Researcher: The target is adenosylcobinamide kinase from Bacillota, possibly one domain of it: MITLVTGGSGSGKSAYAEDVLTGFGDCERIYIATMYPFDEESKKRVERHRRMRAEKKFATIECYTGLKHVQVPKGACVLLECLSNLTANEMFQEDGAKERTVEAVLEGIASLEAQAAELVIVTNEIFSDGIEYDEETRRYQSYLGEINRETARRACQVTEVVYGIPLIYKSRTDKEDRMGETDHETE

The starting minibinder has 67 residues: NEYLKLFNKRFKKEDEKSLEVAKKFFKRFIRMDKFLREVIGEEKAIKAFKNFLDTISKNLDKLKKKL

Predicted complex (target, then binder):
Amino acid sequence: MITLVTGGSGSGKSAYAEDVLTGFGDCERIYIATMYPFDEESKKRVERHRRMRAEKKFATIECYTGLKHVQVPKGACVLLECLSNLTANEMFQEDGAKERTVEAVLEGIASLEAQAAELVIVTNEIFSDGIEYDEETRRYQSYLGEINRETARRACQVTEVVYGIPLIYKSRTDKEDRMGETDHETE
Amino acid sequence: NEYLKLFNKRFKKEDEKSLEVAKKFFKRFIRMDKFLREVIGEEKAIKAFKNFLDTISKNLDKLKKKL
Repeated sequence: MITLVTGGSGSGKSAYAEDVLTGFGDCERIYIATMYPFDEESKKRVERHRRMRAEKKFATIECYTGLKHVQVPKGACVLLECLSNLTANEMFQEDGAKERTVEAVLEGIASLEAQAAELVIVTNEIFSDGIEYDEETRRYQSYLGEINRETARRACQVTEVVYGIPLIYKSRTDKEDRMGETDHETE
Repeated sequence: NEYLKLFNKRFKKEDEKSLEVAKKFFKRFIRMDKFLREVIGEEKAIKAFKNFLDTISKNLDKLKKKL
């Protein structure tokens, strides 16, 4: 089952995602790191995850591209952080999927969903803002927007964290597959 | 619109500062609305909005301190 967690930088989304994952119980805990630690914020993230491994028994897998090739123990609880970096890596790193980025990322998510008991996914933005950007940035936002939309469709929970408060947009207790999409529903 | 009716019903009797905070979060949900309708459909988006309002209401004191 998939839990999608969104929020801005400093929103508390990472802490919330970790709490959700540890709340699933004593499953084997896998952290998939997608950010290369280039700057001070990235270094703080790496250090936090090292501490988390020491305290909460997470095993860390670094994956910058090719998510579909990642293997986790059957029935593991997986925290994927984050779709924003993974998307950028696939678009812009030499070994990335380039124009096939959306397909590659979604294939990786499907592969993890089939292997894991629980999959918690962190992303930055879940909506398109309409701000005008250069062509490369627009393409990134389009790809990430589609990845976020499709991931949210598959997820049993979608939550945005704002000021440390989880704002649940899609709840596990109300999870049923949508039937009769909005374009073709009787009104 | 139904979102505005639900919002007013929940927050109509709140003080000015509480209403100001709630309006900021209402605008936040409206930015998400197109996305949510595409993902879960209109009926479930409205249900999600009701839950969203409950969450904001329960956290008003904390949110007022942060805004």

Where does it sit?

Modeller: Its second and third helices cover the target's strand region from E160 to K170, and the second also reaches I126, F127 and the helix carrying R149, A152 and R153. Residues numbered above 67 are always the target's, and swaps are always in the binder. All structures and outcomes here are computed, with no experiment behind them.

Researcher: The first candidate is R31A/I40V/T55W/L63I. The original residues touch F127, K170, L167 and I165, respectively. What happens?

Modeller: Predicted binding is essentially unchanged, so the start remains the incumbent, the design each candidate builds on. W55 spans V162, I165, P166 and L167 and hydrogen-bonds to the P166 backbone, but binder F25, R28 and F52 lose contacts, perhaps cancelling the gain.

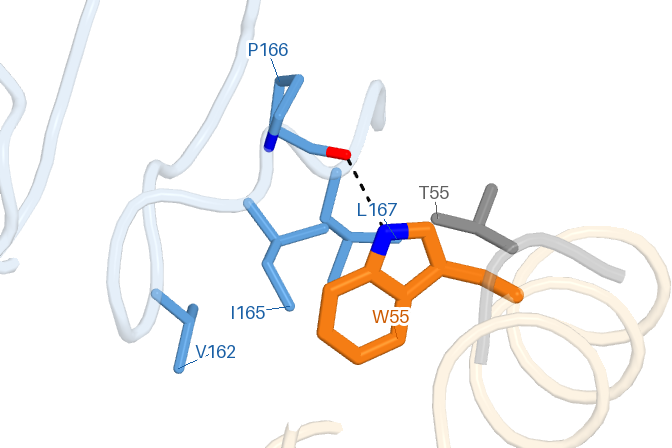
T55W beside V162, I165, P166 and L167, with the old side chain gray, the new one orange and target residues blue. Here and below, any dashes link polar atoms that lie close in one sampled model; only those that persist from model to model count as bonds in the text.

Researcher: What about F35V? That second-helix ring rests against I126, R149 and A152.

Modeller: Computed binding goes down. Valine keeps R149 and picks up F127 but loses I126 and A152, and is probably too small for this patch.

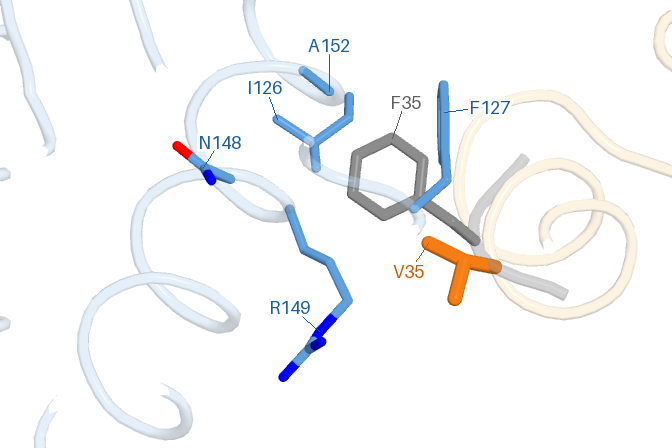
F35V among target I126, F127, R149 and A152.

Researcher: In R28M/G41S/K62L/K66I, R28 starts out salt-bridged to E160 and against V162. G41 has no steady partner, K62 meets I165 and K66 meets Y163.

Modeller: Predicted affinity holds about level. M28 keeps V162, I66 keeps Y163, and L62 leaves I165. The salt bridge looks dispensable, though the other swaps could mask a cost.

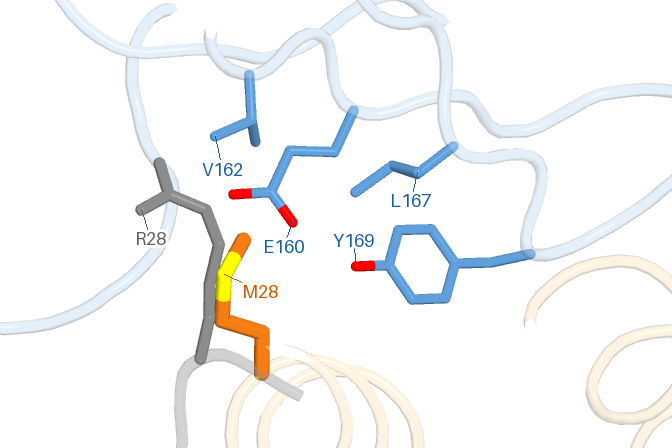
R28M near target E160 and V162.

Researcher: And F35M, replacing the ring against I126, R149 and A152 with a flexible chain?

Modeller: This is expected to be a weaker binder. Methionine retains only A152, suggesting that hydrophobicity without the ring's breadth is insufficient.

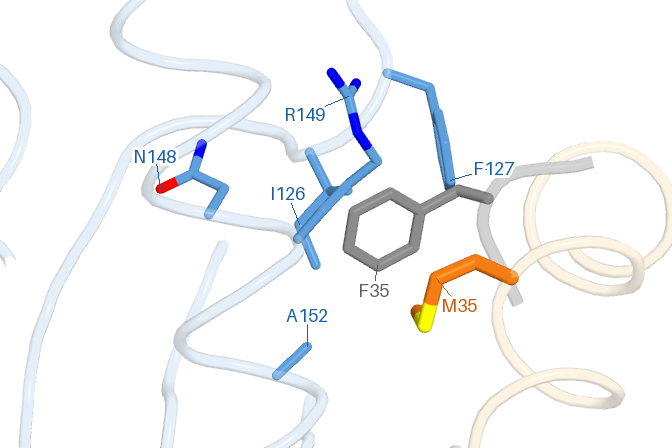
F35M beside target I126, R149 and A152.

Researcher: How does K50I/I56V/K66H/L67F fare? K50 makes no lasting contact, I56 grazes L167, and K66 and L67 lie against Y163.

Modeller: Computed binding hardly moves. H66 and F67 still meet Y163, while I50 and V56 have no steady partner, so the new rings apparently do much the same job as their predecessors.

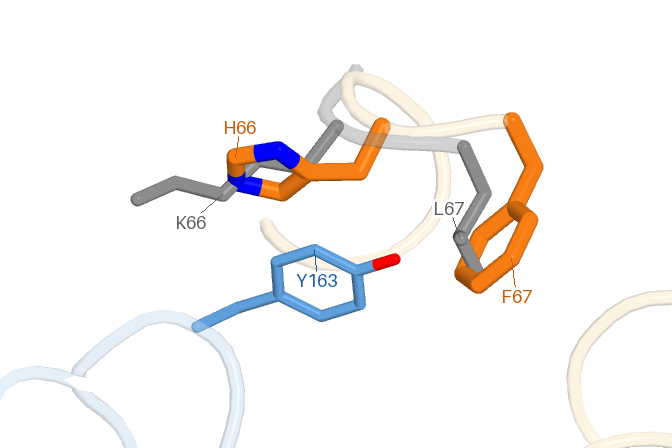
K66H and L67F with target Y163.

Researcher: Take R31L/F35Y/V39Q/F52A. R31 touches F127, F35 its usual patch, V39 meets R153, and F52 covers L167 and Y169.

Modeller: Predicted affinity is far lower, and the binder cannot be placed reliably. Adding polar groups at 35 and 39 while removing the ring at 52 may undermine both helices, but no swap can be singled out.

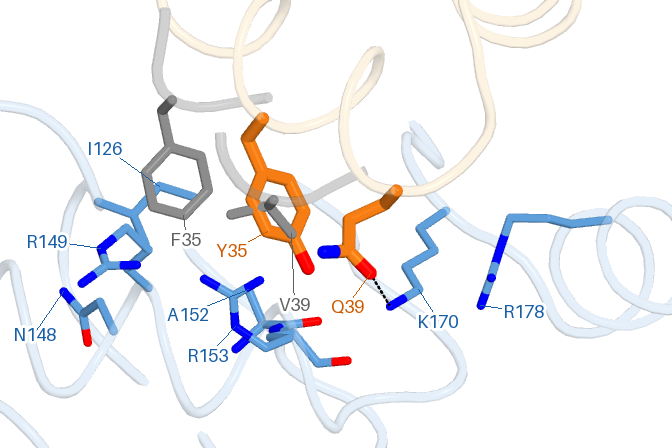
F35Y and V39Q near target I126, R149, A152 and R153.

Researcher: What of M32V/E38P/N59H/L63R? M32 nestles against I126, F127 and Y169, E38 brushes R149 and R153, and N59 and L63 touch I165.

Modeller: Predicted binding is reduced. The binder shifts, V32 loses F127, and R63 loses I165. Proline may distort the second helix, though that is only one possible cause.

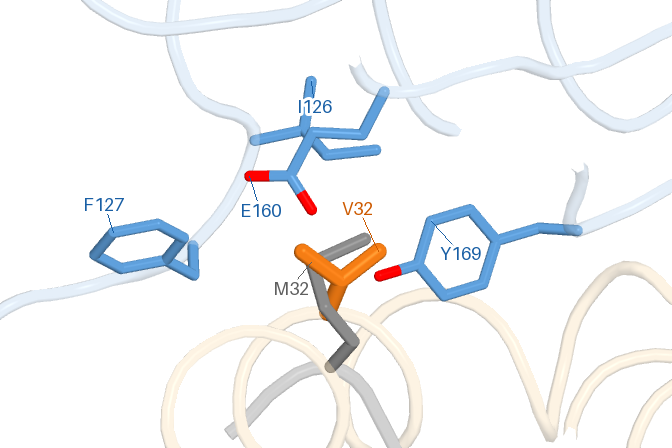
M32V among target I126, F127 and Y169.

Researcher: R28Y/F29W/M32F/K62Y changes the partner of E160 and V162, the ring on Y169, that same methionine, and a lysine on I165.

Modeller: Together they are predicted to diminish binding. F32 reaches target T6, E125 and E160, and Y62 hydrogen-bonds to the Y163 backbone, while the salt bridge disappears. The bulkier rings may fit poorly despite their added contacts.

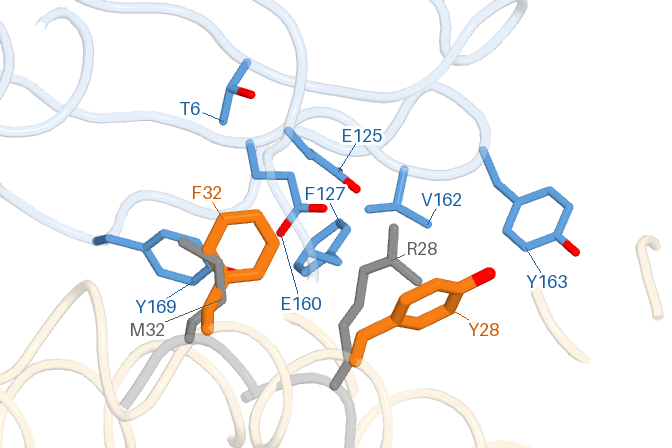
M32F and R28Y with target T6, E125, F127, E160, V162 and Y169.

Researcher: And F29M alone, where the ring touches Y169?

Modeller: Predicted affinity is lower. Methionine still reaches Y169, but a flat ring plausibly matches the tyrosine better.

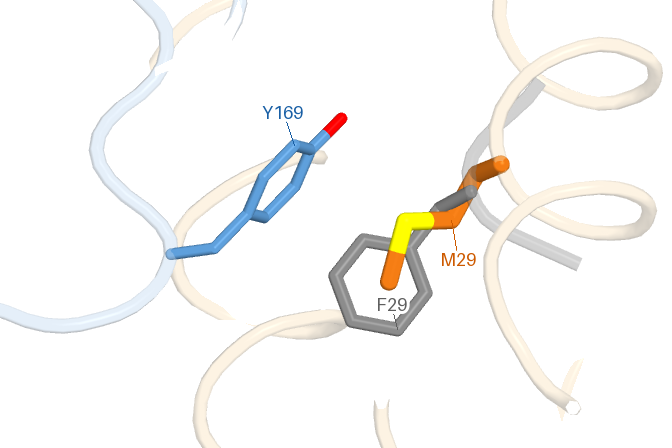
F29M beside target Y169.

Researcher: R37W changes a second-helix residue with no steady target partner. What follows?

Modeller: Computed binding drops. Tryptophan finds no partner either, so the contacts don't explain this result.

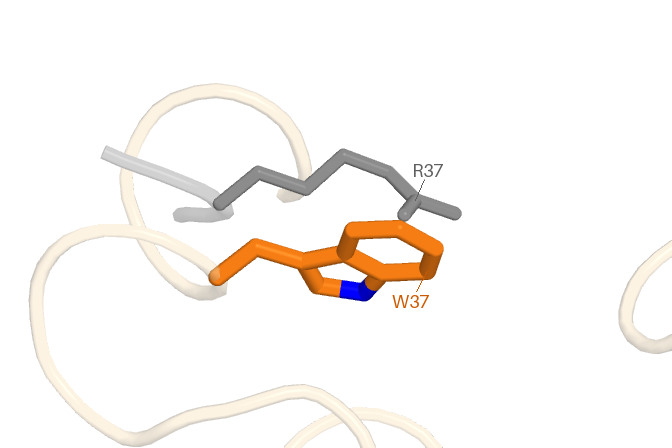
R37W, with no target residue close enough to draw.

Researcher: Consider F35R/G41Y/K66Y/L67W. F35 lies on I126, R149 and A152, loop residue G41 is free, and the other two touch Y163.

Modeller: It is expected to be a much weaker binder, with no dependable placement. Putting a positive charge near R149 is a plausible cause, consistent with the single swaps at 35, but it isn't isolated here.

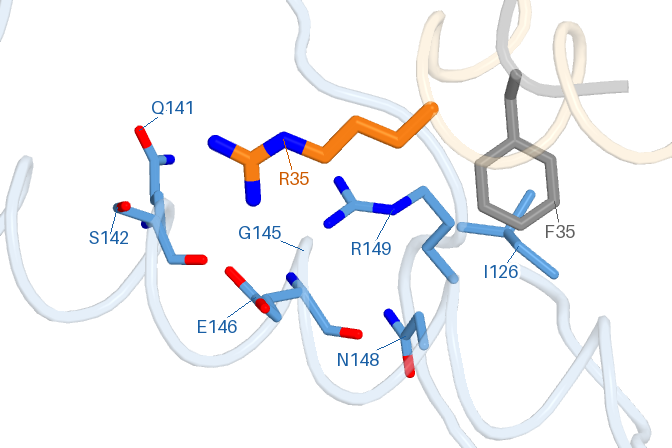
F35R laid onto the earlier design's pose, near target I126, G145, N148 and R149.

Researcher: What does R28H do to the arginine that pairs with E160 and touches V162?

Modeller: Predicted binding is improved, and this becomes the incumbent. Histidine hydrogen-bonds to E160 and leans against F127. A compact polar ring may suit this spot, keeping a bond to E160 that neither methionine nor tyrosine makes.

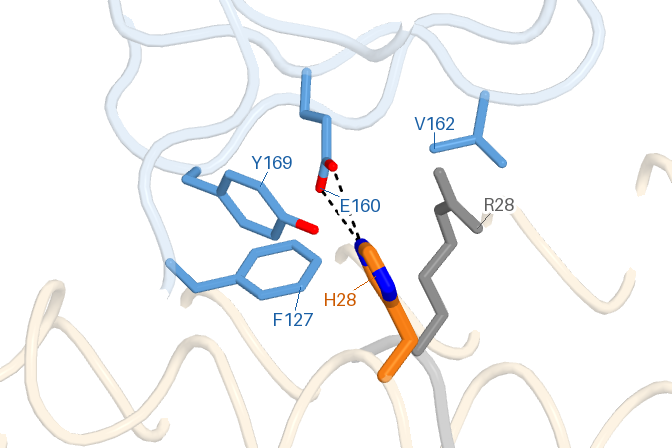
R28H among target F127, E160, V162 and Y169.

Researcher: On that background comes S18D/K24E/F25M/K66H. S18 and K24 lack steady contacts, F25 touches V162 and Y163, and K66 touches Y163.

Modeller: Computed binding goes up, and all four carry forward. M25 keeps V162 alone and H66 stays on Y163. Elsewhere, H28 gains V162, F35 gains N148 and V39 gains R149, so the second helix may settle better. The credit belongs to the set.

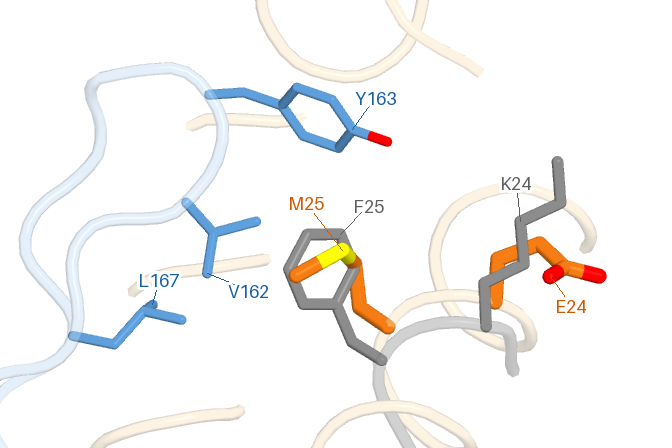
F25M and K24E with target V162, Y163 and L167.

Researcher: Then R31I/G41W/K44D/F52M? R31 meets F127, G41 is free, K44 skims R178, and F52 rests on L167.

Modeller: Predicted binding is sharply reduced. I31 and M52 keep their partners and W41 and D44 have none, but binder F35 and V39 both lose A152. Replacing the loop glycine might disturb the neighbouring helix end.

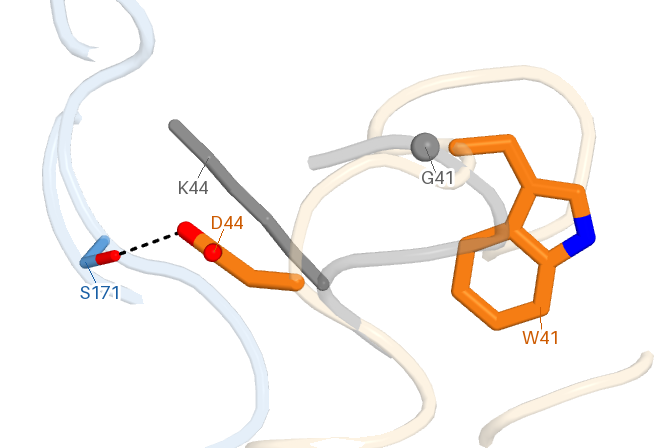
K44D and G41W near target S171, with the old binder laid onto the new pose.

Researcher: How about E14A/I40L/F52T/L67F? E14 has no steady contact, while the others touch K170, L167 and Y163, respectively.

Modeller: These swaps are predicted to boost binding, giving a new incumbent. L40, T52 and F67 keep those partners, and M25 adds Y163 and L167, although H28 loses E160, hydrogen bond included. A closer fit along the strands may outweigh that loss.

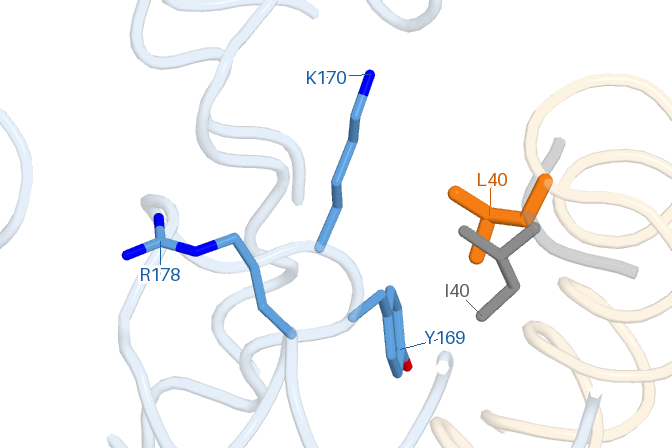
I40L beside target Y169, K170 and R178.

Researcher: L40A now changes the leucine against K170.

Modeller: Predicted affinity falls. Alanine loses the contact, probably because it is too short to reach the lysine's hydrocarbon stem.

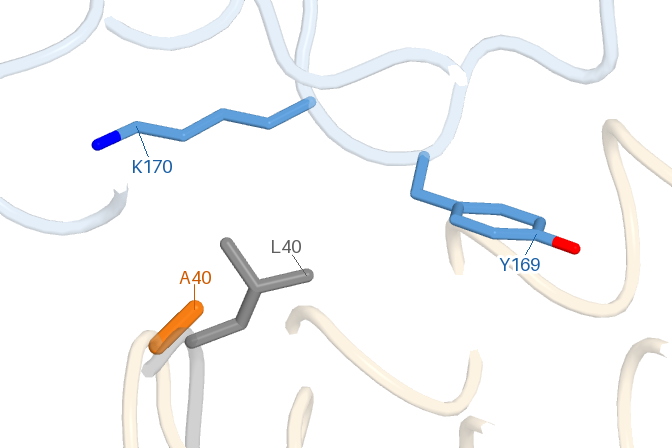
L40A near target Y169 and K170.

Researcher: And E38D? In the incumbent, E38 lies against R149, forms a salt bridge with it, and has a backbone hydrogen bond to R153.

Modeller: Predicted binding is about the same, so E38 stays. Aspartate keeps only the backbone bond, suggesting that the salt bridge adds little.

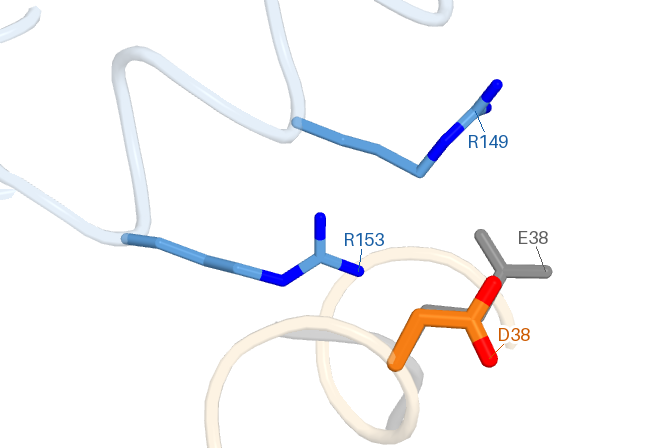
E38D with target R149 and R153.

Researcher: What happens with V39R/K44R/A48G/T55G? V39 touches R149, A152 and R153, K44 has no steady partner, A48 meets Y169, and T55 meets L167.

Modeller: Computed binding goes down steeply, leaving no trustworthy pose. R39 may be repelled by the target's arginines, and the glycines may loosen the third helix, but their effects cannot be separated.

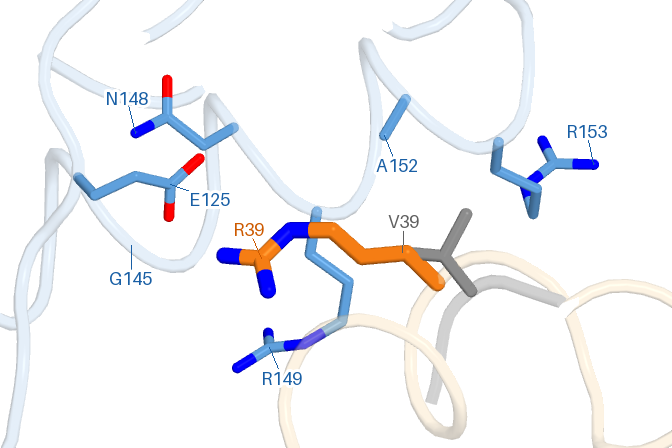
V39R near target N148, R149, A152 and R153.

Researcher: Which design is best overall?

Modeller: The incumbent carrying E14A/S18D/K24E/F25M/R28H/I40L/F52T/K66H/L67F. It has a confidently modelled interface and is expected to be a far stronger binder than the start: NEYLKLFNKRFKKADEKDLEVAKEMFKHFIRMDKFLREVLGEEKAIKAFKNTLDTISKNLDKLKKHF

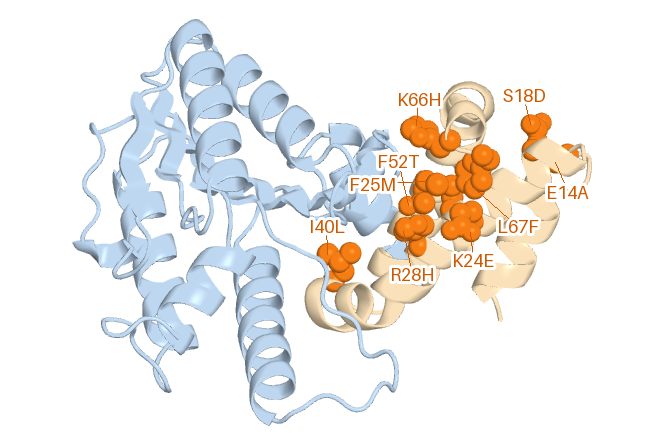
The final complex, with the target pale blue, the binder pale orange and side chains that differ from the start as orange spheres.

Researcher: So what does this target want from a binder?

Modeller: The predictions favor a mostly hydrophobic face. The clearest cases are phenylalanine at 35 against N148, R149 and A152, phenylalanine at 29 against Y169, and a chain with leucine's reach at 40 against K170. Histidine is preferred to arginine at 28, though its bond to E160 does not persist.

Evidence elsewhere comes from grouped swaps. It supports keeping binder M32 on Y169 and a small hydrophobic V39 against the target helix. M25 and T52 cover L167, L63 meets I165, and H66 and F67 gather around Y163.

The predictions argue against trimming 35 or 40, and against tryptophan at 37. More tentatively, they discourage arginine facing R149 and R153, proline or glycine within the helices, and bulky rings at loop position 41. Neither salt bridge appears essential, and extra contacts alone do not ensure higher predicted affinity.